User: The target is an endonuclease domain-containing protein from Eggerthellaceae, possibly just one domain of it.

Target sequence: MEKTHRQIMSERAKRLRKEMTRQERKLWYQFLCSYEFPFVTQKVMGNYILDFYCRRLHLSIELDGSQHYEPRGLAYDRVRTTYLECQGIKELRFSNREVDQEFEGVCEVIHREAQSRRPDVMQFQLDFSKLINRS

Starting nanobody, numbered sequentially along the chain: EVQLVESGGGTVQPGGSLRLSCEVSGTLFINAKLGWDRQAPGKQRELVATIRIFGKPKYADSVKGRFAISRDKDKNTVYLEMNNLKPEDTAVYYCDVKQHPGDTPEIEHSWGQGTQVTVSS

Predicted complex (target, then binder):
């Protein structure tokens, strides 16, 4: 029985949500699930699964200790990063050690990036750019 | 668990101001939602204001523009500045904290014993 790509990725995402690492659970329950903008876990994006993603902010957060279905090396990471950049998605990466030992700092970095990507901030920057470019 | 001690209540005339303080002891997690509720005699408990460590304050419609919630991270204290007080603001004011300890979905919800605010003409 052949499964579609969408079915395979959906099943993988469901399994990853079921088997989140302790650090993924900490970041989710301590910070992201109650954040001002809605994050989701294990978001399927093309051929990739993002650990945490907020569509409204175009922001992804990846923990280096998370489980993967594909072997990860420099080439894979470069292709993945290029794909996300083409989608307009910013990616923040943290190690399990940072989540365990520098957790407040992790949250501050995420918060700072999230606030710079607020829709109203982005709209103001676009409006200012249009004003400067008027003749 | 956390322990909460409110202070700053008292009696004021209409139009007056008060500042409530809530000292928080114990472990406060970064996901914490801190806030103030109030309960007048014979009435239901009412949410007044909340603040998250990373987020904007939120207010009940009845107090918007008059009340301000803030947090002093260094003193682990939550404040409620109450301005232009009205008789209908008379109530016992409770500080509360709602949070997820650790890496679990479990919820801790703690309340203080309350502080009386009386607005009388």
């Amino acid at each position: 029985m052949e499964k579609t790509h969408r079915q395979i990725m959906s099943e993988r995402a469901k399994r990853l949500r079921k088997e989140m690492t302790r650090q993924e659970r900490k970041l989710w329950y301590q910070f992201l699930c109650s954040y001002e903008f809605p994050f989701v876990t294990q978001k399927v994006m093309g051929n990739y699964i993002l650990d945490f993603y907020c569509r409204r902010l175009h922001l992804s957060i990846e923990l280096d200790g998370s489980q993967h279905y594909e072997p990860r090396g420099l080439a894979y990471d470069r292709v993945r990063t290029t794909y996300l950049e083409c989608q307009g998605i910013k990616e923040l990466r943290f190690s399990n050690r940072e989540v365990d030992q520098e957790f407040e700092g992790v949250c501050e970095v995420i918060h700072r990036e999230a606030q710079s990507r607020r829709p109203d901030v982005m709209q103001f920057q676009l409006d200012f750019s249009k004003l400067i470019n008027r003749s | 668990e956390v322990q909460l001690v409110e202070s700053g209540g008292g009696t004021v005339q209409p139009g007056g101001s008060l500042r409530l303080s809530c000292e928080v002891s114990g472990t406060l997690f970064i996901n914490a939602k801190l806030g103030w509720d109030r309960q007048a005699p014979g009435k239901q408990r009412e949410l007044v204001a909340t603040i998250r460590i990373f987020g904007k304050p939120k207010y009940a419609d009845s107090v918007k523009g008059r009340f301000a919630i803030s947090r002093d991270k260094d003193k682990n204290t939550v404040y409620l500045e109450m301005n232009n007080l009205k008789p209908e603001d008379t109530a016992v004011y409770y500080c509360d904290v709602k949070q997820h300890p650790g890496d679990t979905p479990e919820i801790e919800h703690s309340w203080g014993q309350g502080t009386q605010v009386t607005v009388s003409s």

Advisor: All structures and binding effects here are computational predictions, with no experimental measurements behind them.

User: The first step is p.Ile30Phe. The binder's Ile30, in CDR1, rests against target Phe103, Glu104 and Cys107. Does the variant retain, exceed or fall short of the starting design's binding?

Advisor: It is predicted to retain it. Phenylalanine meets the same residues, and binder Asn31 gains a hydrogen bond to the backbone of target Tyr29. This largely hydrophobic patch seems to accept a ring without rewarding it. The starting design remains the baseline, the best so far.

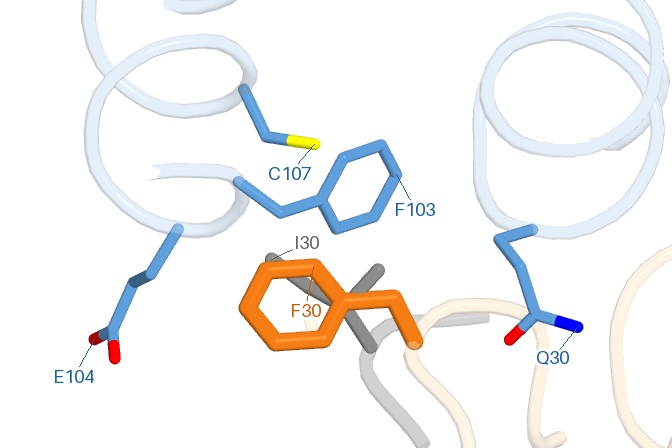
The swap p.Ile30Phe beside target Phe103, Glu104 and Cys107, with the old side chain gray, the new one orange and target residues blue. These views use one predicted model apiece and draw its polar contacts as dashes; some don't hold up in repeat predictions, and the text doesn't count them.

User: Should I expect p.Ile30Leu, at that same patch, to boost binding?

Advisor: No, expect little change. Leucine keeps isoleucine's partners, probably because it is similarly sized and nonpolar. Elsewhere, hydrogen bonds shuffle: binder Asn31 now bonds to the backbone of target Gln30, Arg52 reaches the backbone of target Ser34, and His100 loses its bond to Gln30. The baseline stands.

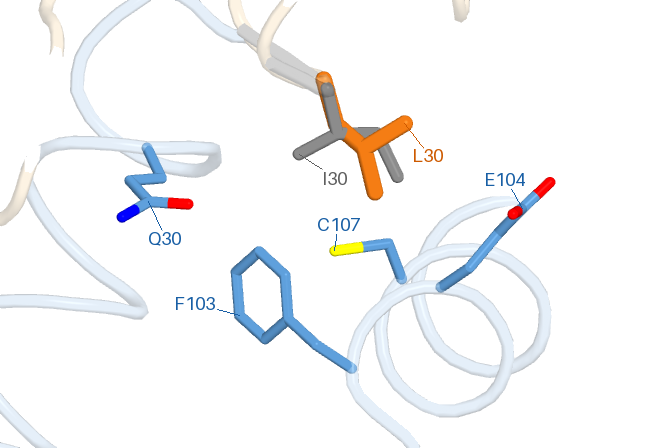
The swap p.Ile30Leu with target Gln30, Phe103, Glu104 and Cys107.

User: Is p.Ile30His/p.Asp103Tyr/p.Pro105Ile harmful or helpful? Besides Ile30, it replaces CDR3's Asp103, which lies against target Arg25 and Lys26, and Pro105, which touches target Tyr29.

Advisor: Harmful, by prediction, and no reliable binding arrangement emerges. A more polar residue 30, the loss of an acid beside basic residues, or a looser CDR3 could each contribute.

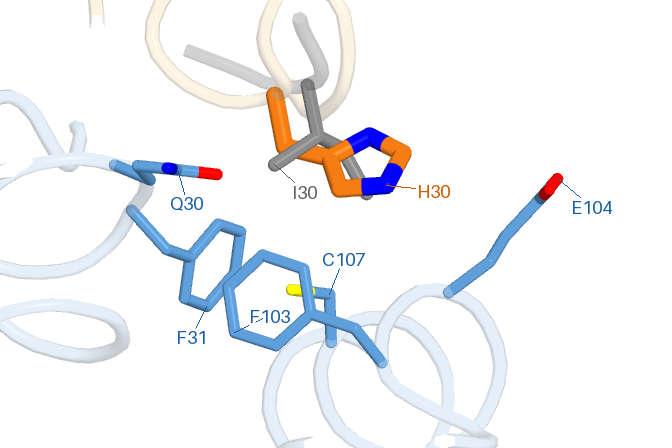
The swap p.Ile30His near target Phe31, Phe103 and Cys107.

User: Would p.Phe29Leu/p.Gly102Val/p.Asp103Gly strengthen the grip? Binder Phe29 in CDR1 leans on target Gln30, Gly102 in CDR3 hydrogen-bonds to it through its backbone, and Asp103 meets target Arg25 and Lys26.

Advisor: No, the predicted grip weakens, and the binder's placement is uncertain. Valine may restrict a backbone shape that glycine allows, but the lost ring and charge are also suspects.

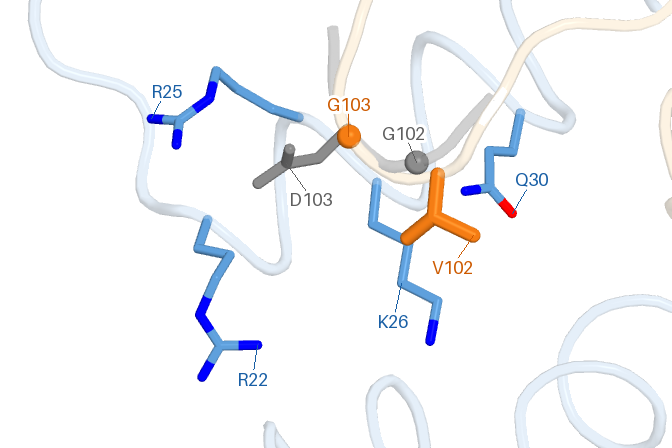
The swaps p.Asp103Gly and p.Gly102Val with target Arg22, Arg25, Lys26 and Gln30.

User: Is p.Asn31Leu/p.Lys56Leu/p.Asp103Gly an improvement? Binder Asn31 in CDR1 hydrogen-bonds to target Gln30, Lys56 in CDR2 sits near the like charge of target Arg118, and Asp103 faces target Arg25 and Lys26.

Advisor: No, it is a predicted setback, with no trustworthy model of the complex. Any relief from charge repulsion may be outweighed by losing the polar side chains of Asn31 and Asp103.

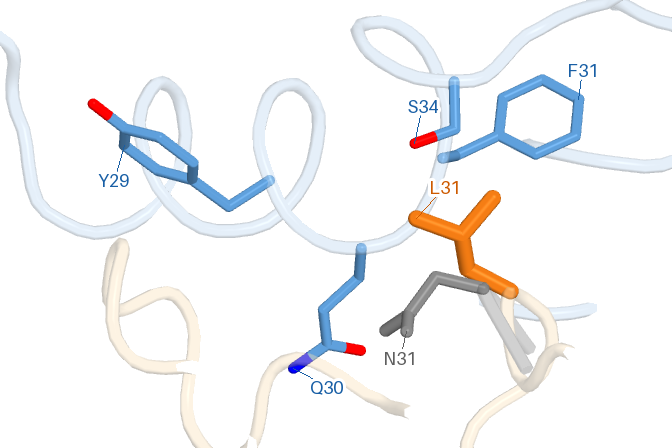
The swap p.Asn31Leu among target Tyr29, Gln30, Phe31 and Ser34.

User: Rank p.Phe29Ile/p.Phe54Ile/p.Gly102Ile against the baseline. Binder Phe29 and Gly102 contact target Gln30, while Phe54 in CDR2 nestles among target Phe31, Cys107, Glu108 and His111.

Advisor: The baseline is predicted to bind more strongly. The variant settles into no convincing position. Isoleucine may substitute poorly for flat rings or a flexible glycine, though the swaps cannot be judged separately.

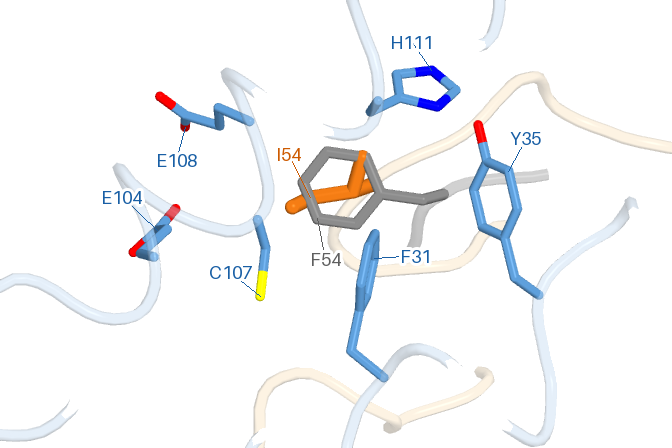
The swap p.Phe54Ile with target Phe31, Cys107, Glu108 and His111.

User: Binder Pro101, in CDR3, only grazes target Gln30. Does p.Pro101Leu retain, exceed or fall short of the baseline's binding?

Advisor: It exceeds it by a large predicted margin and becomes the baseline. Leucine also just brushes Gln30, so its contacts don't explain the gain. Removing proline's backbone constraint may let CDR3 settle more favorably.

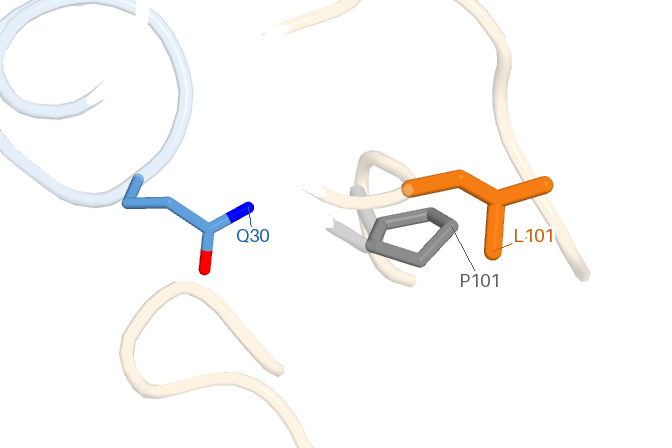
The swap p.Pro101Leu beside target Gln30.

User: Should I expect a boost from p.Phe29Tyr, where the binder's ring leans on target Gln30?

Advisor: No, expect about the same binding. Tyrosine keeps that contact, and binder Asp103 additionally touches target Arg22. The extra hydroxyl apparently adds little, and the baseline keeps Phe29.

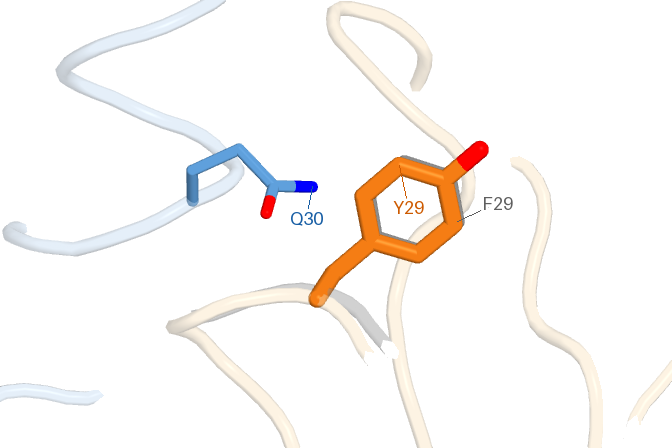
The swap p.Phe29Tyr beside target Gln30.

User: Is p.Phe54Ile/p.Leu101Tyr/p.Asp103Gln harmful or helpful? Binder Phe54 sits among target Phe31, Cys107, Glu108 and His111, and Leu101 skims target Gln30. Asp103 touches target Lys26 and now forms a salt bridge with Arg25.

Advisor: Very harmful in the prediction, which finds no dependable placement. Neutral glutamine cannot form that salt bridge, and isoleucine lacks phenylalanine's broad face. Either could matter, as could the bulkier residue 101.

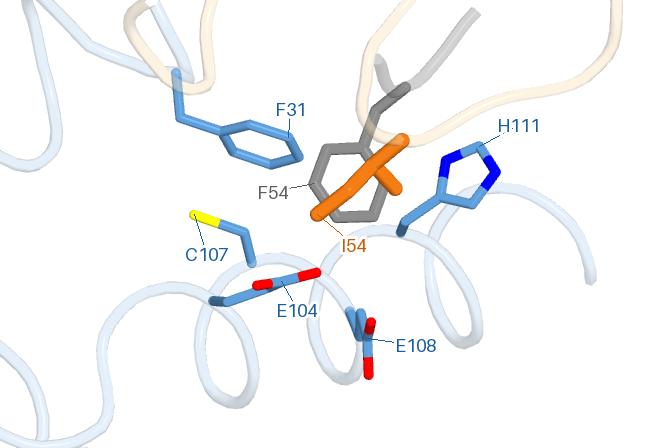
The swap p.Phe54Ile near target Phe31, Glu104, Cys107 and His111.

User: Would p.Phe54Met alone strengthen the grip at the site formed by target Phe31, Cys107, Glu108 and His111?

Advisor: No, the modelled grip weakens. Methionine reaches the same residues, while binder Ile30 loses contact with target Glu104. Being hydrophobic seems insufficient here: a rigid ring probably fits the target's Phe31 and His111 better than a flexible chain.

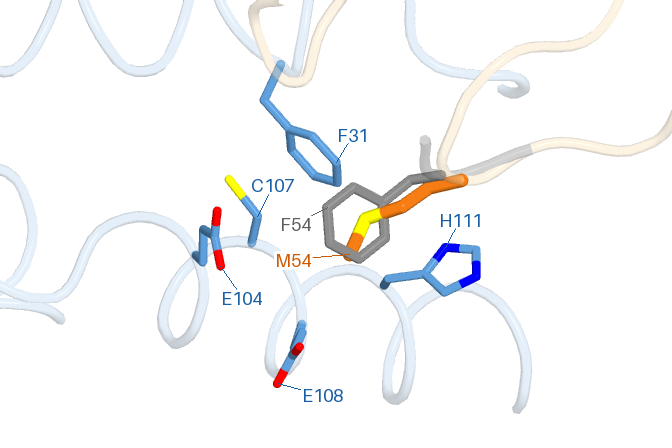
The swap p.Phe54Met with target Phe31, Cys107, Glu108 and His111.

User: Is p.Asn31Asp/p.Asp103Gly/p.Pro105Ala an improvement? Binder Asn31 hydrogen-bonds to target Gln30, Asp103 pairs with target Arg25 and touches Lys26, and Pro105 rests on target Tyr29.

Advisor: No, it is a large predicted decline. Binder Asp31 keeps the backbone-to-backbone bond with Gln30 but loses asparagine's other bond to it. Gly103 has no salt bridge and scarcely reaches the target. Ala105 still meets Tyr29, and binder His100 gains a bond to that residue's backbone. The lost polar interactions are a plausible cause, though no swap is isolated.

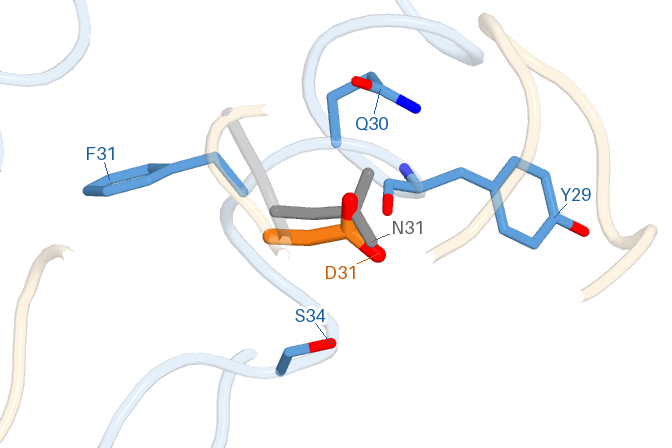
The swap p.Asn31Asp among target Tyr29, Gln30, Phe31 and Ser34.

User: Rank p.Ile30Val/p.Ala32Pro/p.His100Tyr against the baseline. Binder Ile30 touches target Phe103, Glu104, Cys107 and Gln30, with a backbone hydrogen bond to the last. Ala32 in CDR1 has no steady contact. His100 in CDR3 lies against target Tyr29 and bonds through its backbone to Gln30.

Advisor: The variant appears stronger in the prediction and becomes the baseline. Val30 keeps the packing without the backbone bond, and Pro32 makes no lasting contact. Tyr100 preserves histidine's interactions and extends to target Cys33. Binder Asp103 adds contact with target Arg22 and a backbone bond to Arg25, while Asn31 loses its hold on Gln30. The larger ring may cover more surface and proline may stiffen CDR1, but the credit belongs to the set.

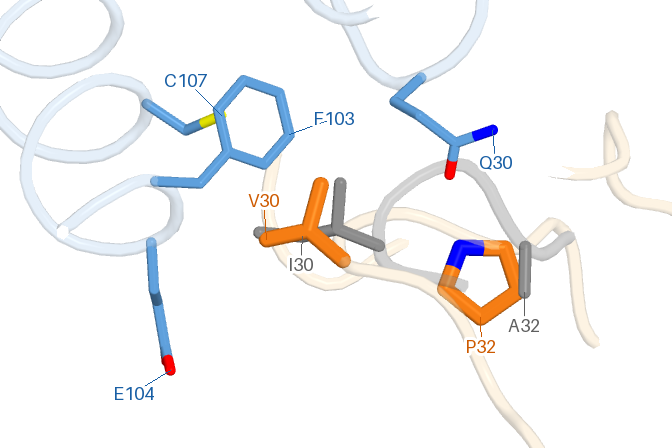
The swaps p.Ile30Val and p.Ala32Pro with target Gln30, Phe103, Glu104 and Cys107.

User: Does p.Asn31Val/p.Phe54Leu/p.Gly55Ala retain, exceed or fall short of the baseline's binding? Binder Asn31 now only brushes target Gln30, Phe31 and Ser34. Phe54 occupies its site by target Phe31 and His111, and neighboring Gly55 grazes His111.

Advisor: It falls far short in the prediction. Val31 settles against target Gln30 and Phe31, Leu54 keeps phenylalanine's partners, and Ala55 has no steady contact. Binder Val30 loses target Gln30 and Cys107, and Lys56 moves away from target Arg118. The loops may sit differently, and the missing ring is again a suspect.

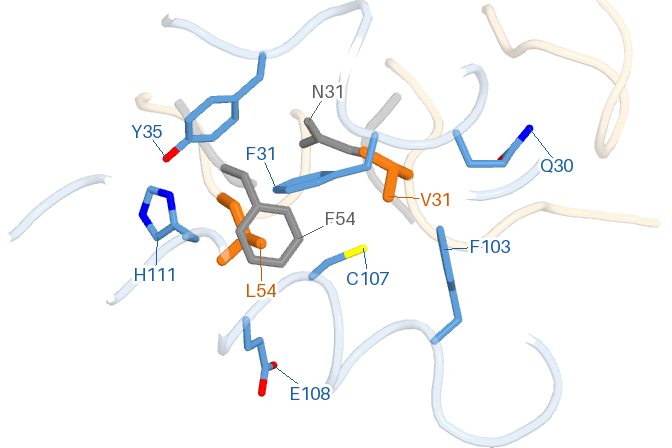
The swaps p.Phe54Leu and p.Asn31Val with target Gln30, Phe31, Cys107 and His111.

User: Should I expect p.Phe54Arg to boost binding? The binder's ring touches target Phe31, Cys107, Glu108 and His111.

Advisor: No, expect a decline. Arginine forms a salt bridge with Glu108 and still meets Phe31 and His111, but loses Cys107. Binder Arg52 also loses its hydrogen bond to target Ser34. The charge pair apparently cannot replace the ring's fit.

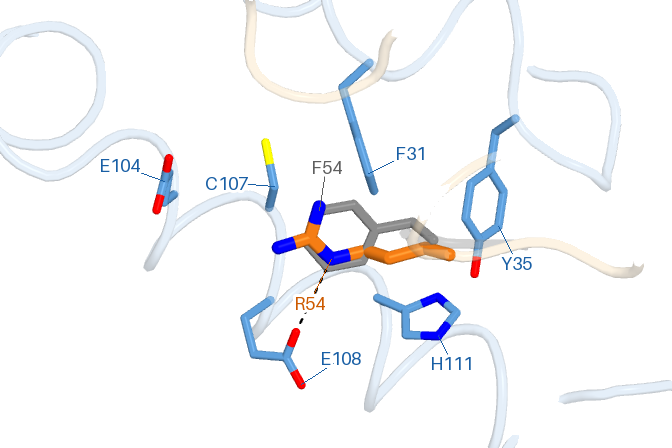
The swap p.Phe54Arg with target Phe31, Cys107, Glu108 and His111.

User: Is p.Gly55Trp/p.Leu101Trp/p.Asp103Ser harmful or helpful? Binder Gly55 and Leu101 lightly touch target His111 and Gln30, respectively. Asp103 lies against target Arg22, Arg25 and Lys26, with a salt bridge and backbone bond to Arg25.

Advisor: It is predicted to be very harmful, leaving the binding arrangement unresolved. The tryptophans may crowd their loops, and serine offers the basic patch no negative charge.

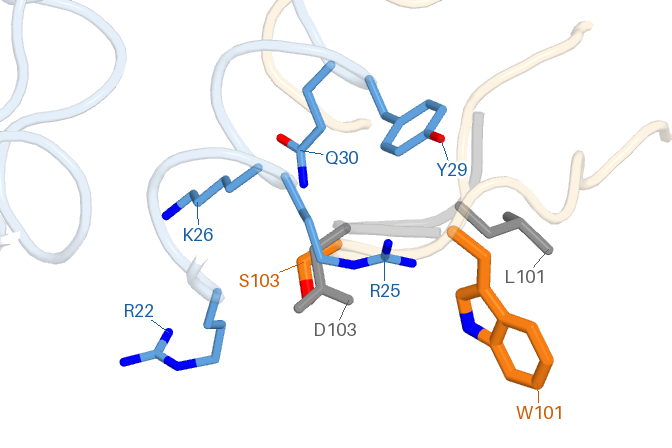
The swaps p.Asp103Ser and p.Leu101Trp with target Arg22, Arg25, Lys26 and Gln30.

User: Would p.Val30Lys strengthen the grip? Binder Val30 contacts target Gln30, Phe103, Glu104 and Cys107.

Advisor: No, it weakens the predicted grip. Lysine keeps Phe103 and makes a backbone bond to Gln30, but loses Cys107 and Glu104, forming no salt bridge. The patch seems to prefer nonpolar side chains, so Val30 stays.

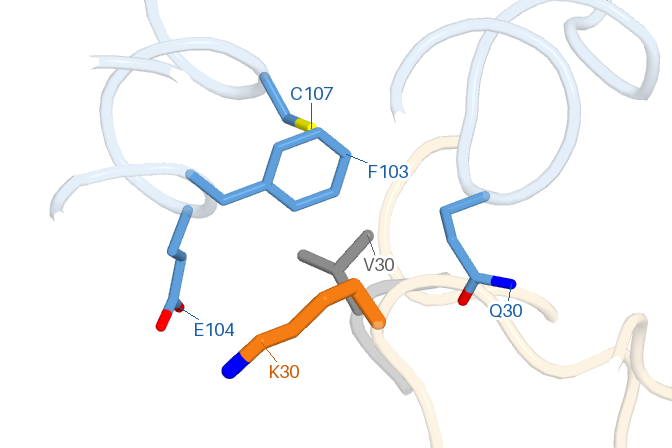
The swap p.Val30Lys with target Gln30, Phe103, Glu104 and Cys107.

User: Which design comes out best overall?

Advisor: The one carrying p.Ile30Val/p.Ala32Pro/p.His100Tyr/p.Pro101Leu. Its interface is confidently modelled, and its predicted binding is far better than the start's.

Final sequence: EVQLVESGGGTVQPGGSLRLSCEVSGTLFVNPKLGWDRQAPGKQRELVATIRIFGKPKYADSVKGRFAISRDKDKNTVYLEMNNLKPEDTAVYYCDVKQYLGDTPEIEHSWGQGTQVTVSS

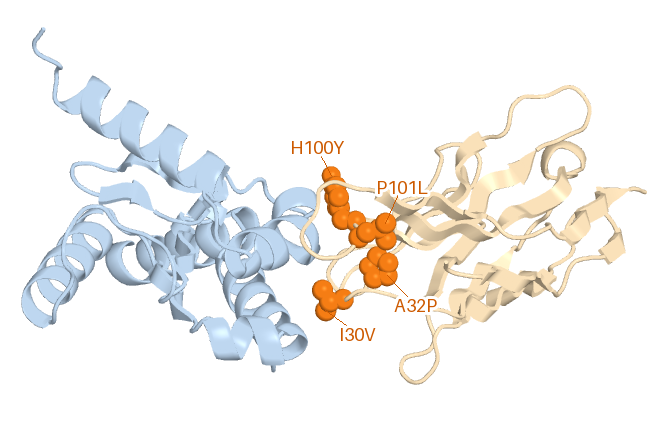
The whole final complex, with the target pale blue, the binder pale orange and side chains that differ from the start as orange spheres.

User: What does this target want from a binder?

Advisor: The predictions favor nonpolar side chains against the target's helical surface around Phe31, Phe103, Cys107 and His111. Binder position 54 does best with phenylalanine, since methionine and arginine each fall short. Position 30 is more forgiving, accepting isoleucine, leucine, phenylalanine and, alongside other swaps, valine.

Around target Gln30, they favor keeping a ring at binder position 29, either phenylalanine or tyrosine, and the backbone hydrogen bonds from Tyr100 and Gly102. Binder Tyr100 and Pro105 cover target Tyr29, and Arg52 bonds to target Ser34. Leucine is strongly preferred to proline at binder position 101, despite minimal contact.

The target's basic Arg22, Arg25 and Lys26 appear to suit binder Asp103. Every variant replacing it fares worse, although each carries other swaps too. The same caveat applies to enlarging binder Gly55 or Gly102. The clearest things to avoid are losing the ring at binder position 54 and putting a positive charge at 30 or 54, even with a target glutamate nearby.